# Reshaping a nanobody against a TusA family protein

The starting design is a 124-residue nanobody with no convincingly modelled position on its target, a TusA family sulfurtransferase from the Vibrio harveyi group.

Target: MGAWMELDTRGYPCPEPVAMTKVKLRHMNYGDSIVVINDTPSCIRDLQRLCTFLDHTLIAVEYNGPIARVTIRKGLEGEDY

Starting nanobody: QVQLVESGGGSVQAGGSLRLSCAASGSSLSSYNNAWFRQAPGKGREGVAVIARTIHYADAVKGRFTISQDNAKNTLYLQMNSLKPEDTAMYYCAAAKFVVIIEGTLQSGPMDYWGQGTQVTVSS

Predicted starting complex, target first:
Amino acid sequence: MGAWMELDTRGYPCPEPVAMTKVKLRHMNYGDSIVVINDTPSCIRDLQRLCTFLDHTLIAVEYNGPIARVTIRKGLEGEDY
Amino acid sequence: QVQLVESGGGSVQAGGSLRLSCAASGSSLSSYNNAWFRQAPGKGREGVAVIARTIHYADAVKGRFTISQDNAKNTLYLQMNSLKPEDTAMYYCAAAKFVVIIEGTLQSGPMDYWGQGTQVTVSS
Repeated sequence: MGAWMELDTRGYPCPEPVAMTKVKLRHMNYGDSIVVINDTPSCIRDLQRLCTFLDHTLIAVEYNGPIARVTIRKGLEGEDY
Repeated sequence: QVQLVESGGGSVQAGGSLRLSCAASGSSLSSYNNAWFRQAPGKGREGVAVIARTIHYADAVKGRFTISQDNAKNTLYLQMNSLKPEDTAMYYCAAAKFVVIIEGTLQSGPMDYWGQGTQVTVSS
């Protein structure tokens, strides 16, 4: 199981949370996970699209009031292909 | 506290359509995340669709089913098109403050309120 990290994007307007997440993912190892904490609904949909486009795994989405936690695992080399 | 009552179930031929309704009372649906689940005989409850911060569908129903909500009528809907025999199940309305989706699968455990269910039967 890879490493885990959190990225708090609350209070940032779109597209900032998506950009922040892309930067973190770029510098992560394959198999590492990031939990993106967000409070802007339109950004959550964009994060889901990001995972599809960049071939990362959307492990979980949790909604609790205004807050969402989106868990993304960076695609595993060889397993994604 | 919310009470949920489903209606609109019935029997239909494959390829047909049905519209399920879930009338809510006691509280406004706008205060919750609202979902449809289904349960075929001998199986667990399976998430079908949810309206939360975003809308999610199970892969098996994407493009065929549409979840919607009319807050003025305090009613949740499920429009089911291009029905298949494998869609045969008891369909349940559910509501919760907390929603969990794991690898595309809406989890039933966190749901706070459930309706009694309405039967959908799709014959080939």

All structures and outcomes here are model predictions, untested by experiment. Residues are numbered sequentially along each chain, without an antibody numbering scheme. Every replacement is in the nanobody, and each candidate is built from and compared with the incumbent, the best design so far.

## I101->N

Problem: I101, in CDR3, has no dependable contacts yet. What is the predicted net effect of I101->N on binding?

Solution: A net loss. The candidate also lacks a reliable pose, so contacts cannot explain the result.

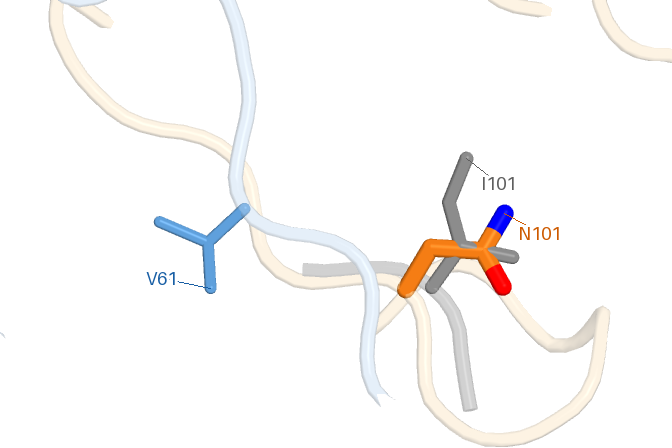
I101->N near target V61, with the old binder laid onto the new pose; old side chains are gray, new ones orange and target residues blue. The close-ups each come from a single predicted structure, whose polar contacts are dashed; the description keeps to bonds found in a majority of the models.

## R53->L/F98->E

Problem: Neither R53 in CDR2 nor F98 in CDR3 has an established partner. Is R53->L/F98->E predicted to bind weaker or stronger?

Solution: Weaker, most likely. The placement stays uncertain, and the two effects cannot be separated.

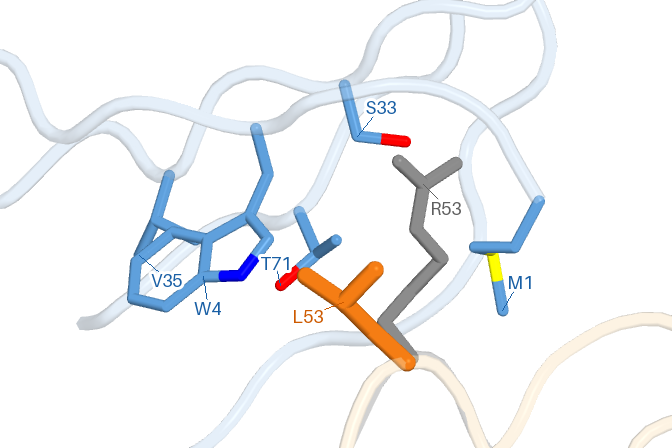
R53->L near target M1, W4, S33, V35 and T71, with the old binder laid onto the new pose.

## R53->L

Problem: R53 still has no defined contacts. How would you describe the predicted impact of R53->L alone?

Solution: Strongly positive, giving a new incumbent. A pose emerges with L53 against target D39, P41 and Y63. The proline and tyrosine rings probably welcome a medium-sized hydrophobic side chain more than a long, charged one. By comparison, F98->E appears to have spoiled the previous candidate.

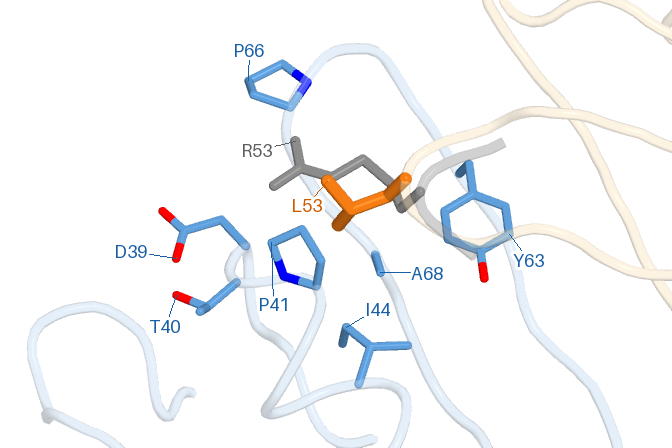
R53->L among target D39, T40, P41, I44, Y63, P66 and A68.

## L53->G/E103->D

Problem: L53 rests on target D39, P41 and Y63, while E103 in CDR3 lies against target I59, sharing a backbone hydrogen bond. Is the forecast for L53->G/E103->D better, worse or a tie?

Solution: Much worse. The pose changes: G53 only grazes target W4 and I59, and D103 bonds to the backbone of target Y63 and G65. Losing leucine's packing is a plausible cause, though aspartate may share the blame.

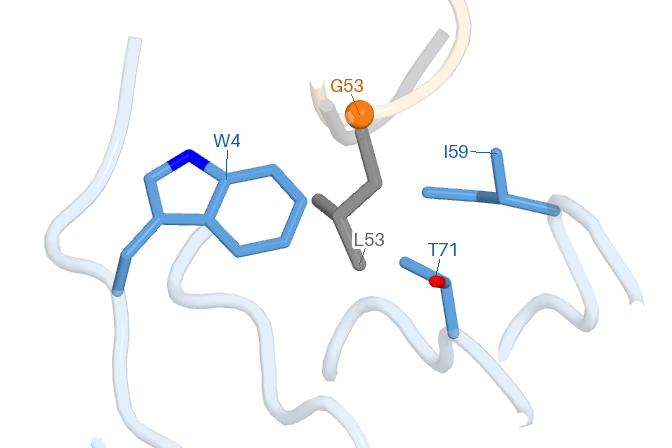
L53->G near target W4, I59 and T71, with the old binder laid onto the new pose.

## F98->N/V99->M

Problem: F98 leans on target E62 and N64. V99 touches target Y63 and pairs with its backbone. Should F98->N/V99->M bind better or worse in the model?

Solution: Better, and both replacements carry forward. N98 hydrogen-bonds to target E62 and the backbone of Y63. M99 keeps the backbone pairing, while nanobody I101 now meets the Y63 side chain. A polar residue may suit the acidic neighbour better than phenylalanine, but this pair isolates neither change.

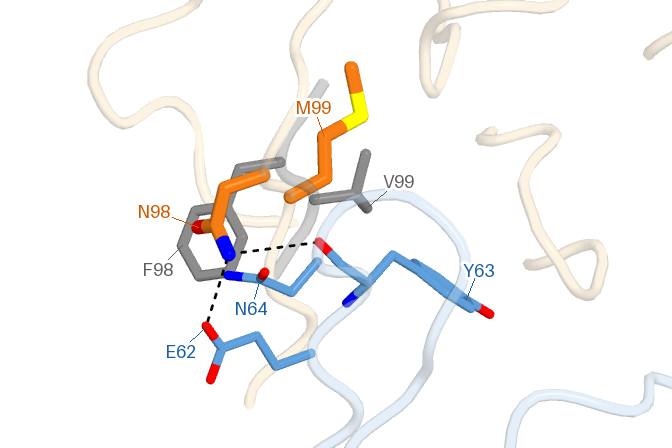
F98->N/V99->M beside target E62, Y63 and N64.

## N33->F/E103->Y

Problem: N33, in CDR1, just brushes target Y63 and G65, and E103 pairs with target I59. What net effect on binding is expected from N33->F/E103->Y?

Solution: A large net loss. No reliable pose survives, leaving it unclear which aromatic ring is responsible.

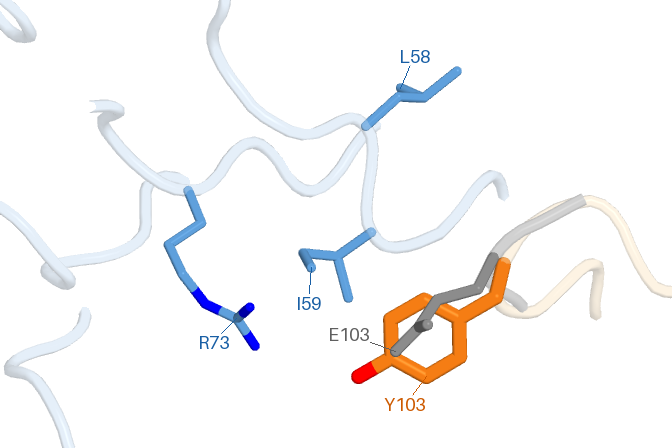
E103->Y near target L58, I59 and R73, with the variant laid onto the earlier pose.

## N33->F

Problem: N33 makes only glancing contact with target Y63 and G65. Is N33->F alone predicted to bind weaker or stronger?

Solution: Much weaker, most likely. F33 does settle against both residues, but its neighbours shift. Nanobody L53 leaves target D39 for I44 and P66, nanobody T54 loses target P41, and N98 loses its hydrogen bond to target E62. The ring seems to crowd an interface that already fits.

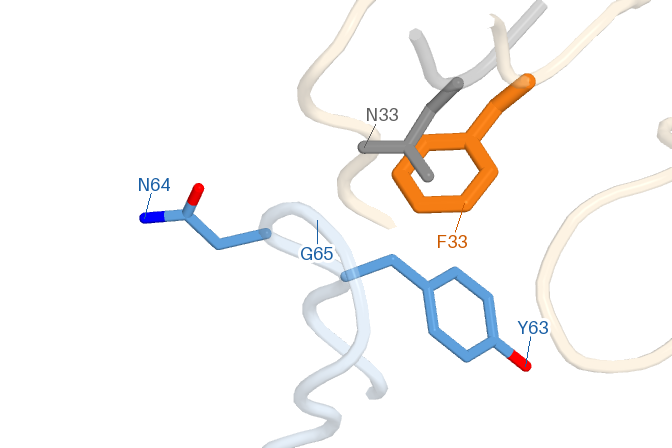
N33->F beside target Y63, N64 and G65.

## E103->Y/M111->I

Problem: E103 lies along target I59, whereas M111 in CDR3 has no lasting target contact. How would you describe the modelled impact of E103->Y/M111->I?

Solution: Negligible, most likely, so the incumbent stays. Y103 keeps the backbone bond, covers target T57, I59 and E77, and hydrogen-bonds to E77. I111 remains out of contact. Tyrosine appears to fit, yet the added contacts bring this pair no advantage.

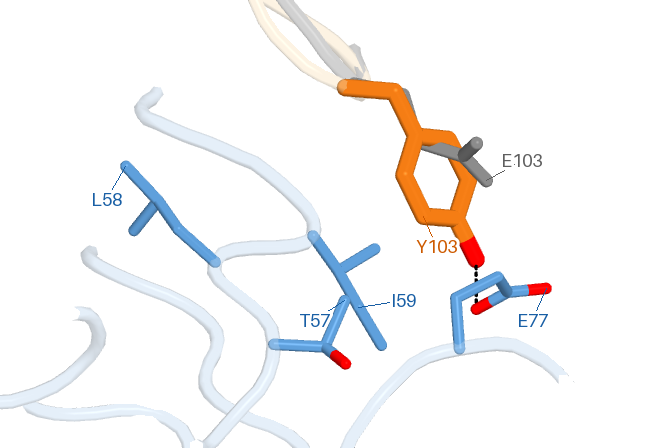
E103->Y beside target T57, L58, I59 and E77.

## M99->V/M111->I

Problem: M99 pairs with the backbone of target Y63, and M111 has no steady partner. Would you tag the prediction for M99->V/M111->I better, worse or tie?

Solution: Worse. V99 keeps the pairing and touches Y63, but nanobody N98 and I101 lose their respective backbone bond and packing with that tyrosine. I111 makes no steady contact, which points tentatively to valine.

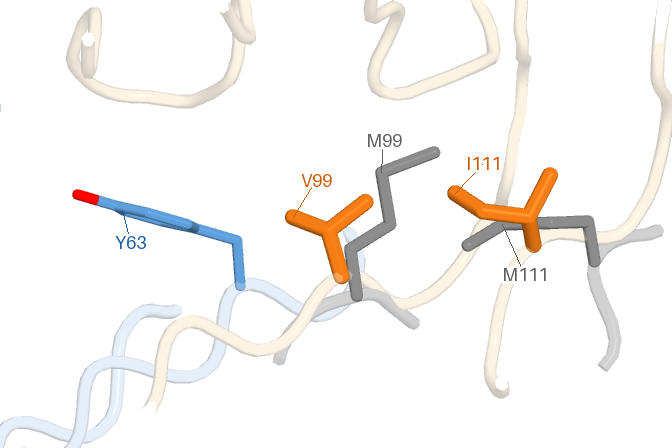
M99->V/M111->I, shown with target Y63.

## M99->V/E103->D

Problem: M99 and E103 make backbone bonds to target Y63 and I59, respectively. Is M99->V/E103->D expected to bind better or worse than the incumbent?

Solution: Far worse. CDR3 realigns: V99 now pairs with target I59 and V61, D103 with target Y63, and nanobody K97 loses its backbone bond to target G65. Both candidates containing D103 put it in this new place, suggesting that aspartate unsettles the strand pairing.

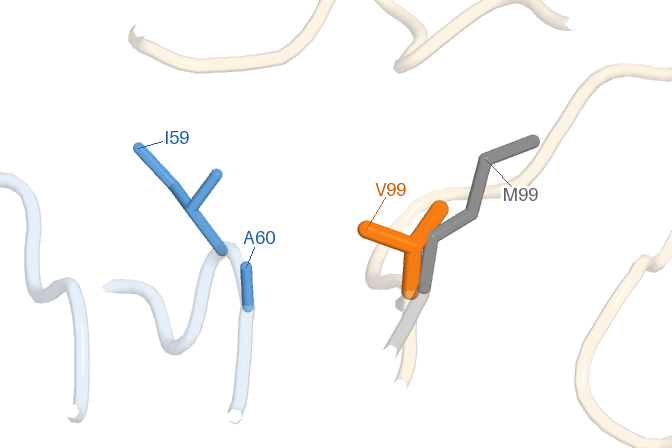
M99->V near target I59 and A60, with the old binder laid onto the new pose.

## L53->R/I102->V

Problem: L53 nestles among target D39, P41, Y63, I67 and A68, while I102 in CDR3 skims target I59 and A60. What is the computed net effect of L53->R/I102->V on binding?

Solution: A large net loss, with no dependable pose. Arginine is the likelier cause, since removing it first produced a pose, but I102->V is not tested alone.

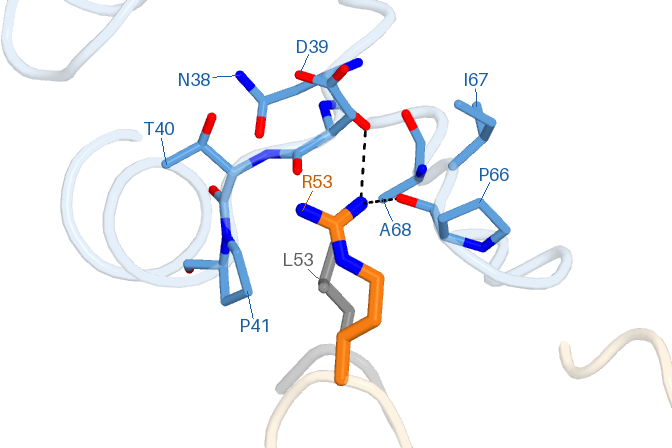
L53->R among target N38, D39, T40, P41, P66, I67 and A68.

## M99->V

Problem: M99 contributes its backbone bond to target Y63. With M99->V alone, is predicted binding weaker or stronger?

Solution: Weaker, most likely. V99 again touches Y63, while N98 loses its bond to that residue's backbone and I101 its packing there. Methionine therefore matters in itself, perhaps because an unbranched side chain lets its neighbours settle around the tyrosine.

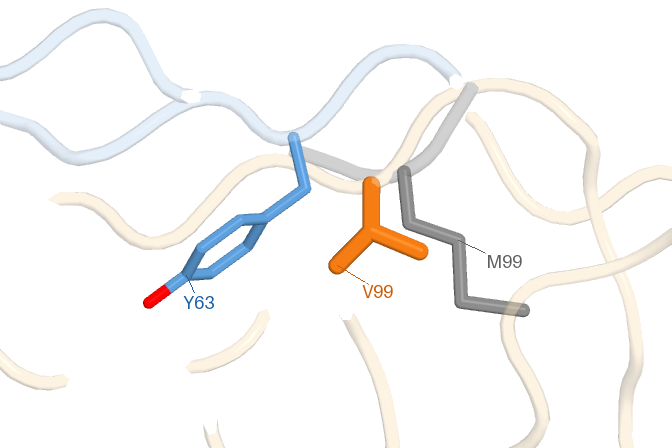
M99->V beside target Y63.

## N98->K/E103->Y

Problem: N98 hydrogen-bonds to target E62 and the backbone of Y63, and E103 pairs with target I59. What impact is predicted for N98->K/E103->Y?

Solution: Positive, most likely, and this becomes the incumbent. K98 gives up those hydrogen bonds but lies against E62, where opposite charges may help. Y103 again spans target T57, I59 and E77, hydrogen-bonding to the last. The earlier tie involving Y103 hints that lysine matters, although neither replacement is isolated.

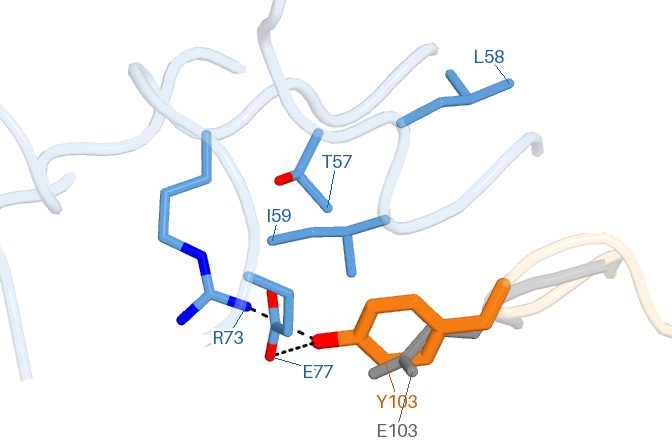
E103->Y beside target T57, L58, I59, R73 and E77.

## L53->H

Problem: L53 fits against target D39, P41, Y63 and I67. Which tag fits the prediction for L53->H: better, worse or tie?

Solution: Worse, by a wide margin. H53 keeps target P41 and Y63 but trades D39 and I67 for I44 and P66, bonding to the P66 backbone. Nanobody T54 loses P41, and I101 loses Y63. One hydrogen bond apparently cannot repay the packing disturbed by a flat, polar ring.

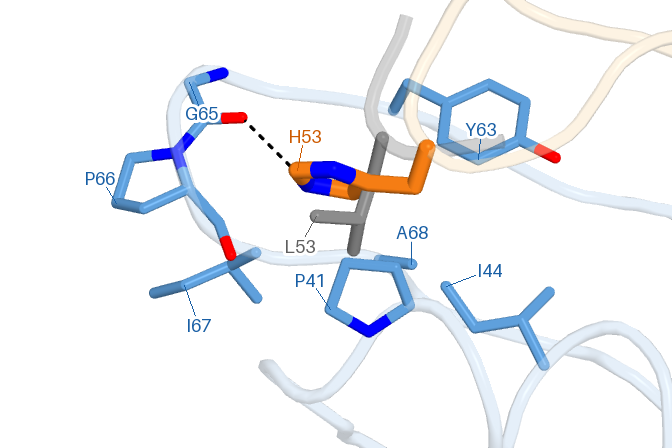
L53->H among target P41, I44, Y63, G65, P66, I67 and A68.

## K98->Q/I101->L

Problem: K98 lies against target E62, while I101 pairs with the backbone of target V61 and touches Y63. Is K98->Q/I101->L modelled to bind better or worse?

Solution: Far worse, and the pose becomes unreliable. The lost charge or the loss of isoleucine's strand-favoring branched shape could be responsible, but no contacts remain to decide.

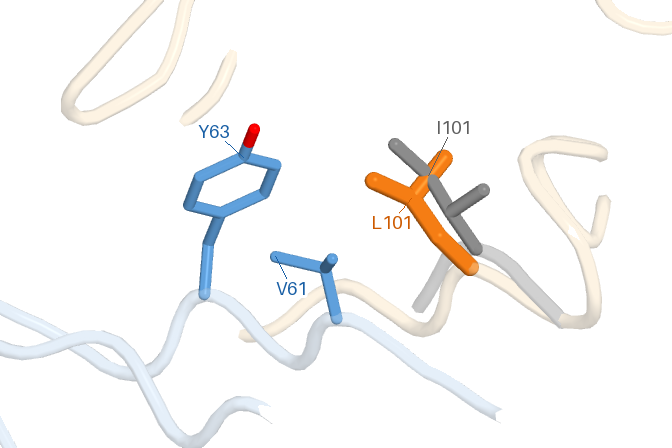
I101->L near target V61 and Y63, with the variant laid onto the earlier pose.

## A52->Y/T54->S

Problem: In CDR2, A52 touches target Y63. T54 hydrogen-bonds to Y63 and rests on target helix residues P41, I44 and R45. What net effect on binding is predicted for A52->Y/T54->S?

Solution: A large net loss. Y52 meets target G65 instead, and S54 keeps the hydrogen bond but loses the helix. Nanobody L53 and K98 also shed contacts. Added bulk at 52 and the missing methyl at 54 are both plausible causes.

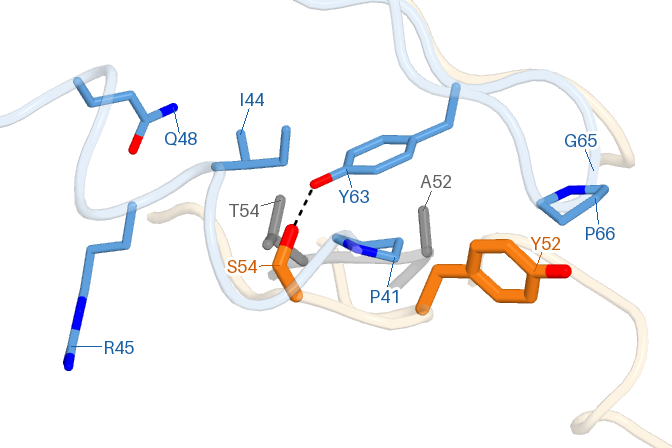
A52->Y/T54->S among target P41, I44, R45, Q48, Y63, G65 and P66.

## L53->F/Y103->L

Problem: L53 contacts target D39, P41, Y63 and I67, and Y103 covers target T57, I59 and E77. Would you expect L53->F/Y103->L to bind weaker or stronger?

Solution: Much weaker, the model predicts. F53 spreads onto target T40, I44, P66 and A68 but loses I67, while L103 retains only target I59. The ring may be too large, or tyrosine's reach may be missed.

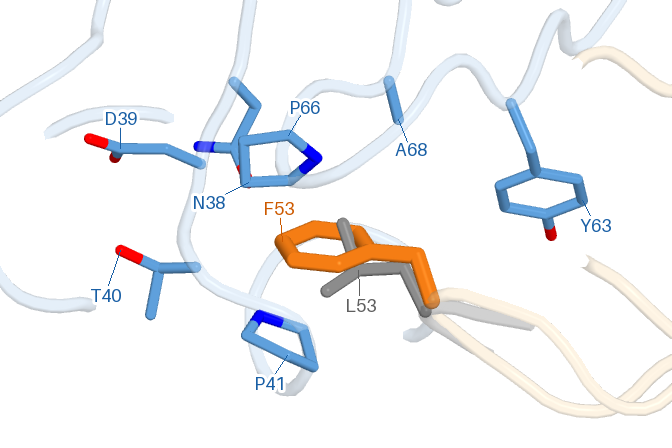
L53->F among target N38, D39, T40, P41, Y63, P66 and A68.

## K98->A

Problem: K98 extends along target E62. How would you describe the computed impact of K98->A?

Solution: Strongly negative, most likely. A98 loses E62 and hardly reaches target Y63, where nanobody M99 takes over the packing from I101. Lysine's length, charge or both appear important.

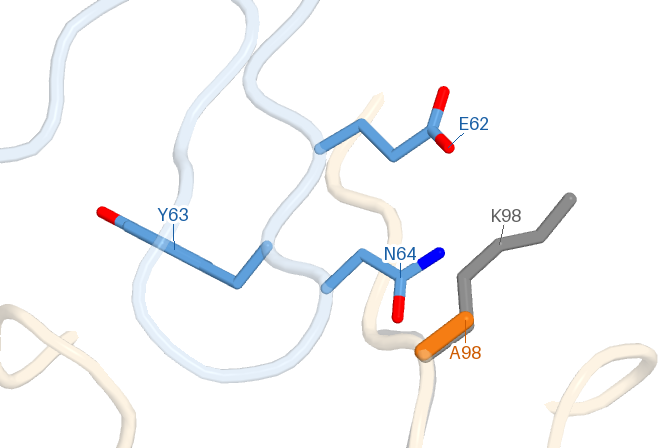
K98->A beside target E62, Y63 and N64.

## N33->D/L53->I

Problem: N33 lightly touches target Y63 and G65, and L53 sits against target D39, P41, Y63 and I67. Is the predicted tag for N33->D/L53->I better, worse or tie?

Solution: Much worse, with no trustworthy pose. Both replacements preserve size, so the new negative charge or the shifted branch point may be to blame; contacts cannot say which.

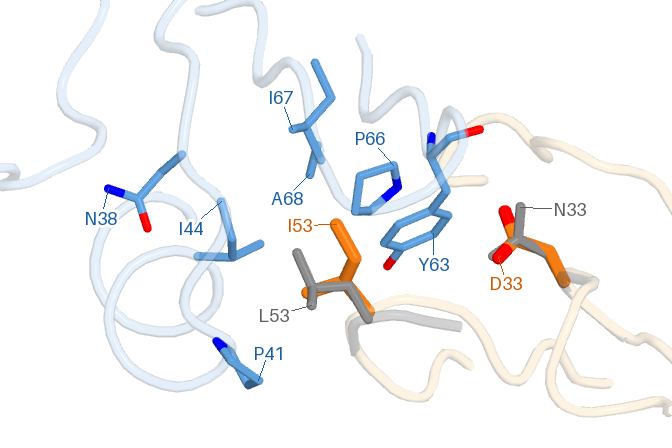
L53->I/N33->D near target N38, P41, I44, Y63, P66, I67 and A68, with the variant laid onto the earlier pose.

## The resulting design

The best design overall is candidate N98->K/E103->Y, which differs from the start by R53->L/F98->K/V99->M/E103->Y. It has a confidently modelled interface and is predicted to bind far better than the starting nanobody.

Final nanobody: QVQLVESGGGSVQAGGSLRLSCAASGSSLSSYNNAWFRQAPGKGREGVAVIALTIHYADAVKGRFTISQDNAKNTLYLQMNSLKPEDTAMYYCAAAKKMVIIYGTLQSGPMDYWGQGTQVTVSS

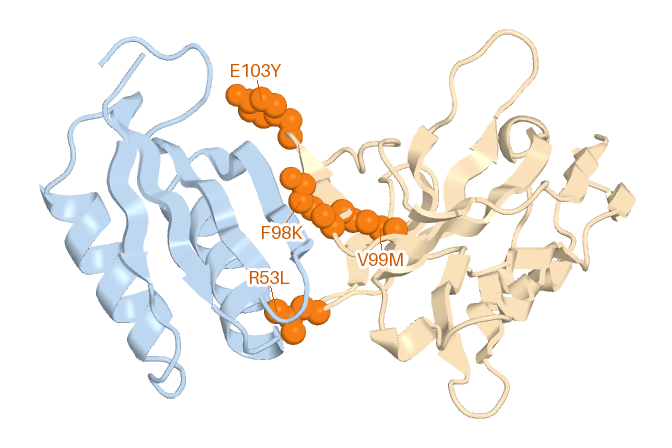
The final complex, with the target pale blue, the binder pale orange and side chains that differ from the start as orange spheres.

## What this target wants

The predictions favor a CDR3 running along the target's exposed strand, with backbone bonds from nanobody K97, M99, I101 and Y103 to target G65, Y63, V61 and I59, respectively. They prefer long, positive lysine at 98, which joins V100 against target E62, and methionine over valine at 99. Isoleucine at 101 packs on target Y63. Tyrosine at 103 reaches target T57 and E77, though its separate benefit is unproven.

In CDR2, the clearest preference is for leucine at 53, fitted among target D39, P41, Y63 and I67. Small A52 and the methyl-bearing, hydrogen-bonding T54 complete the grip on target Y63 and the nearby helix.

The predictions argue against bulk at nanobody position 33, arginine or histidine at 53, and alanine or glutamate at 98. Paired replacements also cast doubt on aspartate at 103 and other shapes at 53. Throughout, they favor preserving the fit around target Y63 over adding contacts that displace its neighbours.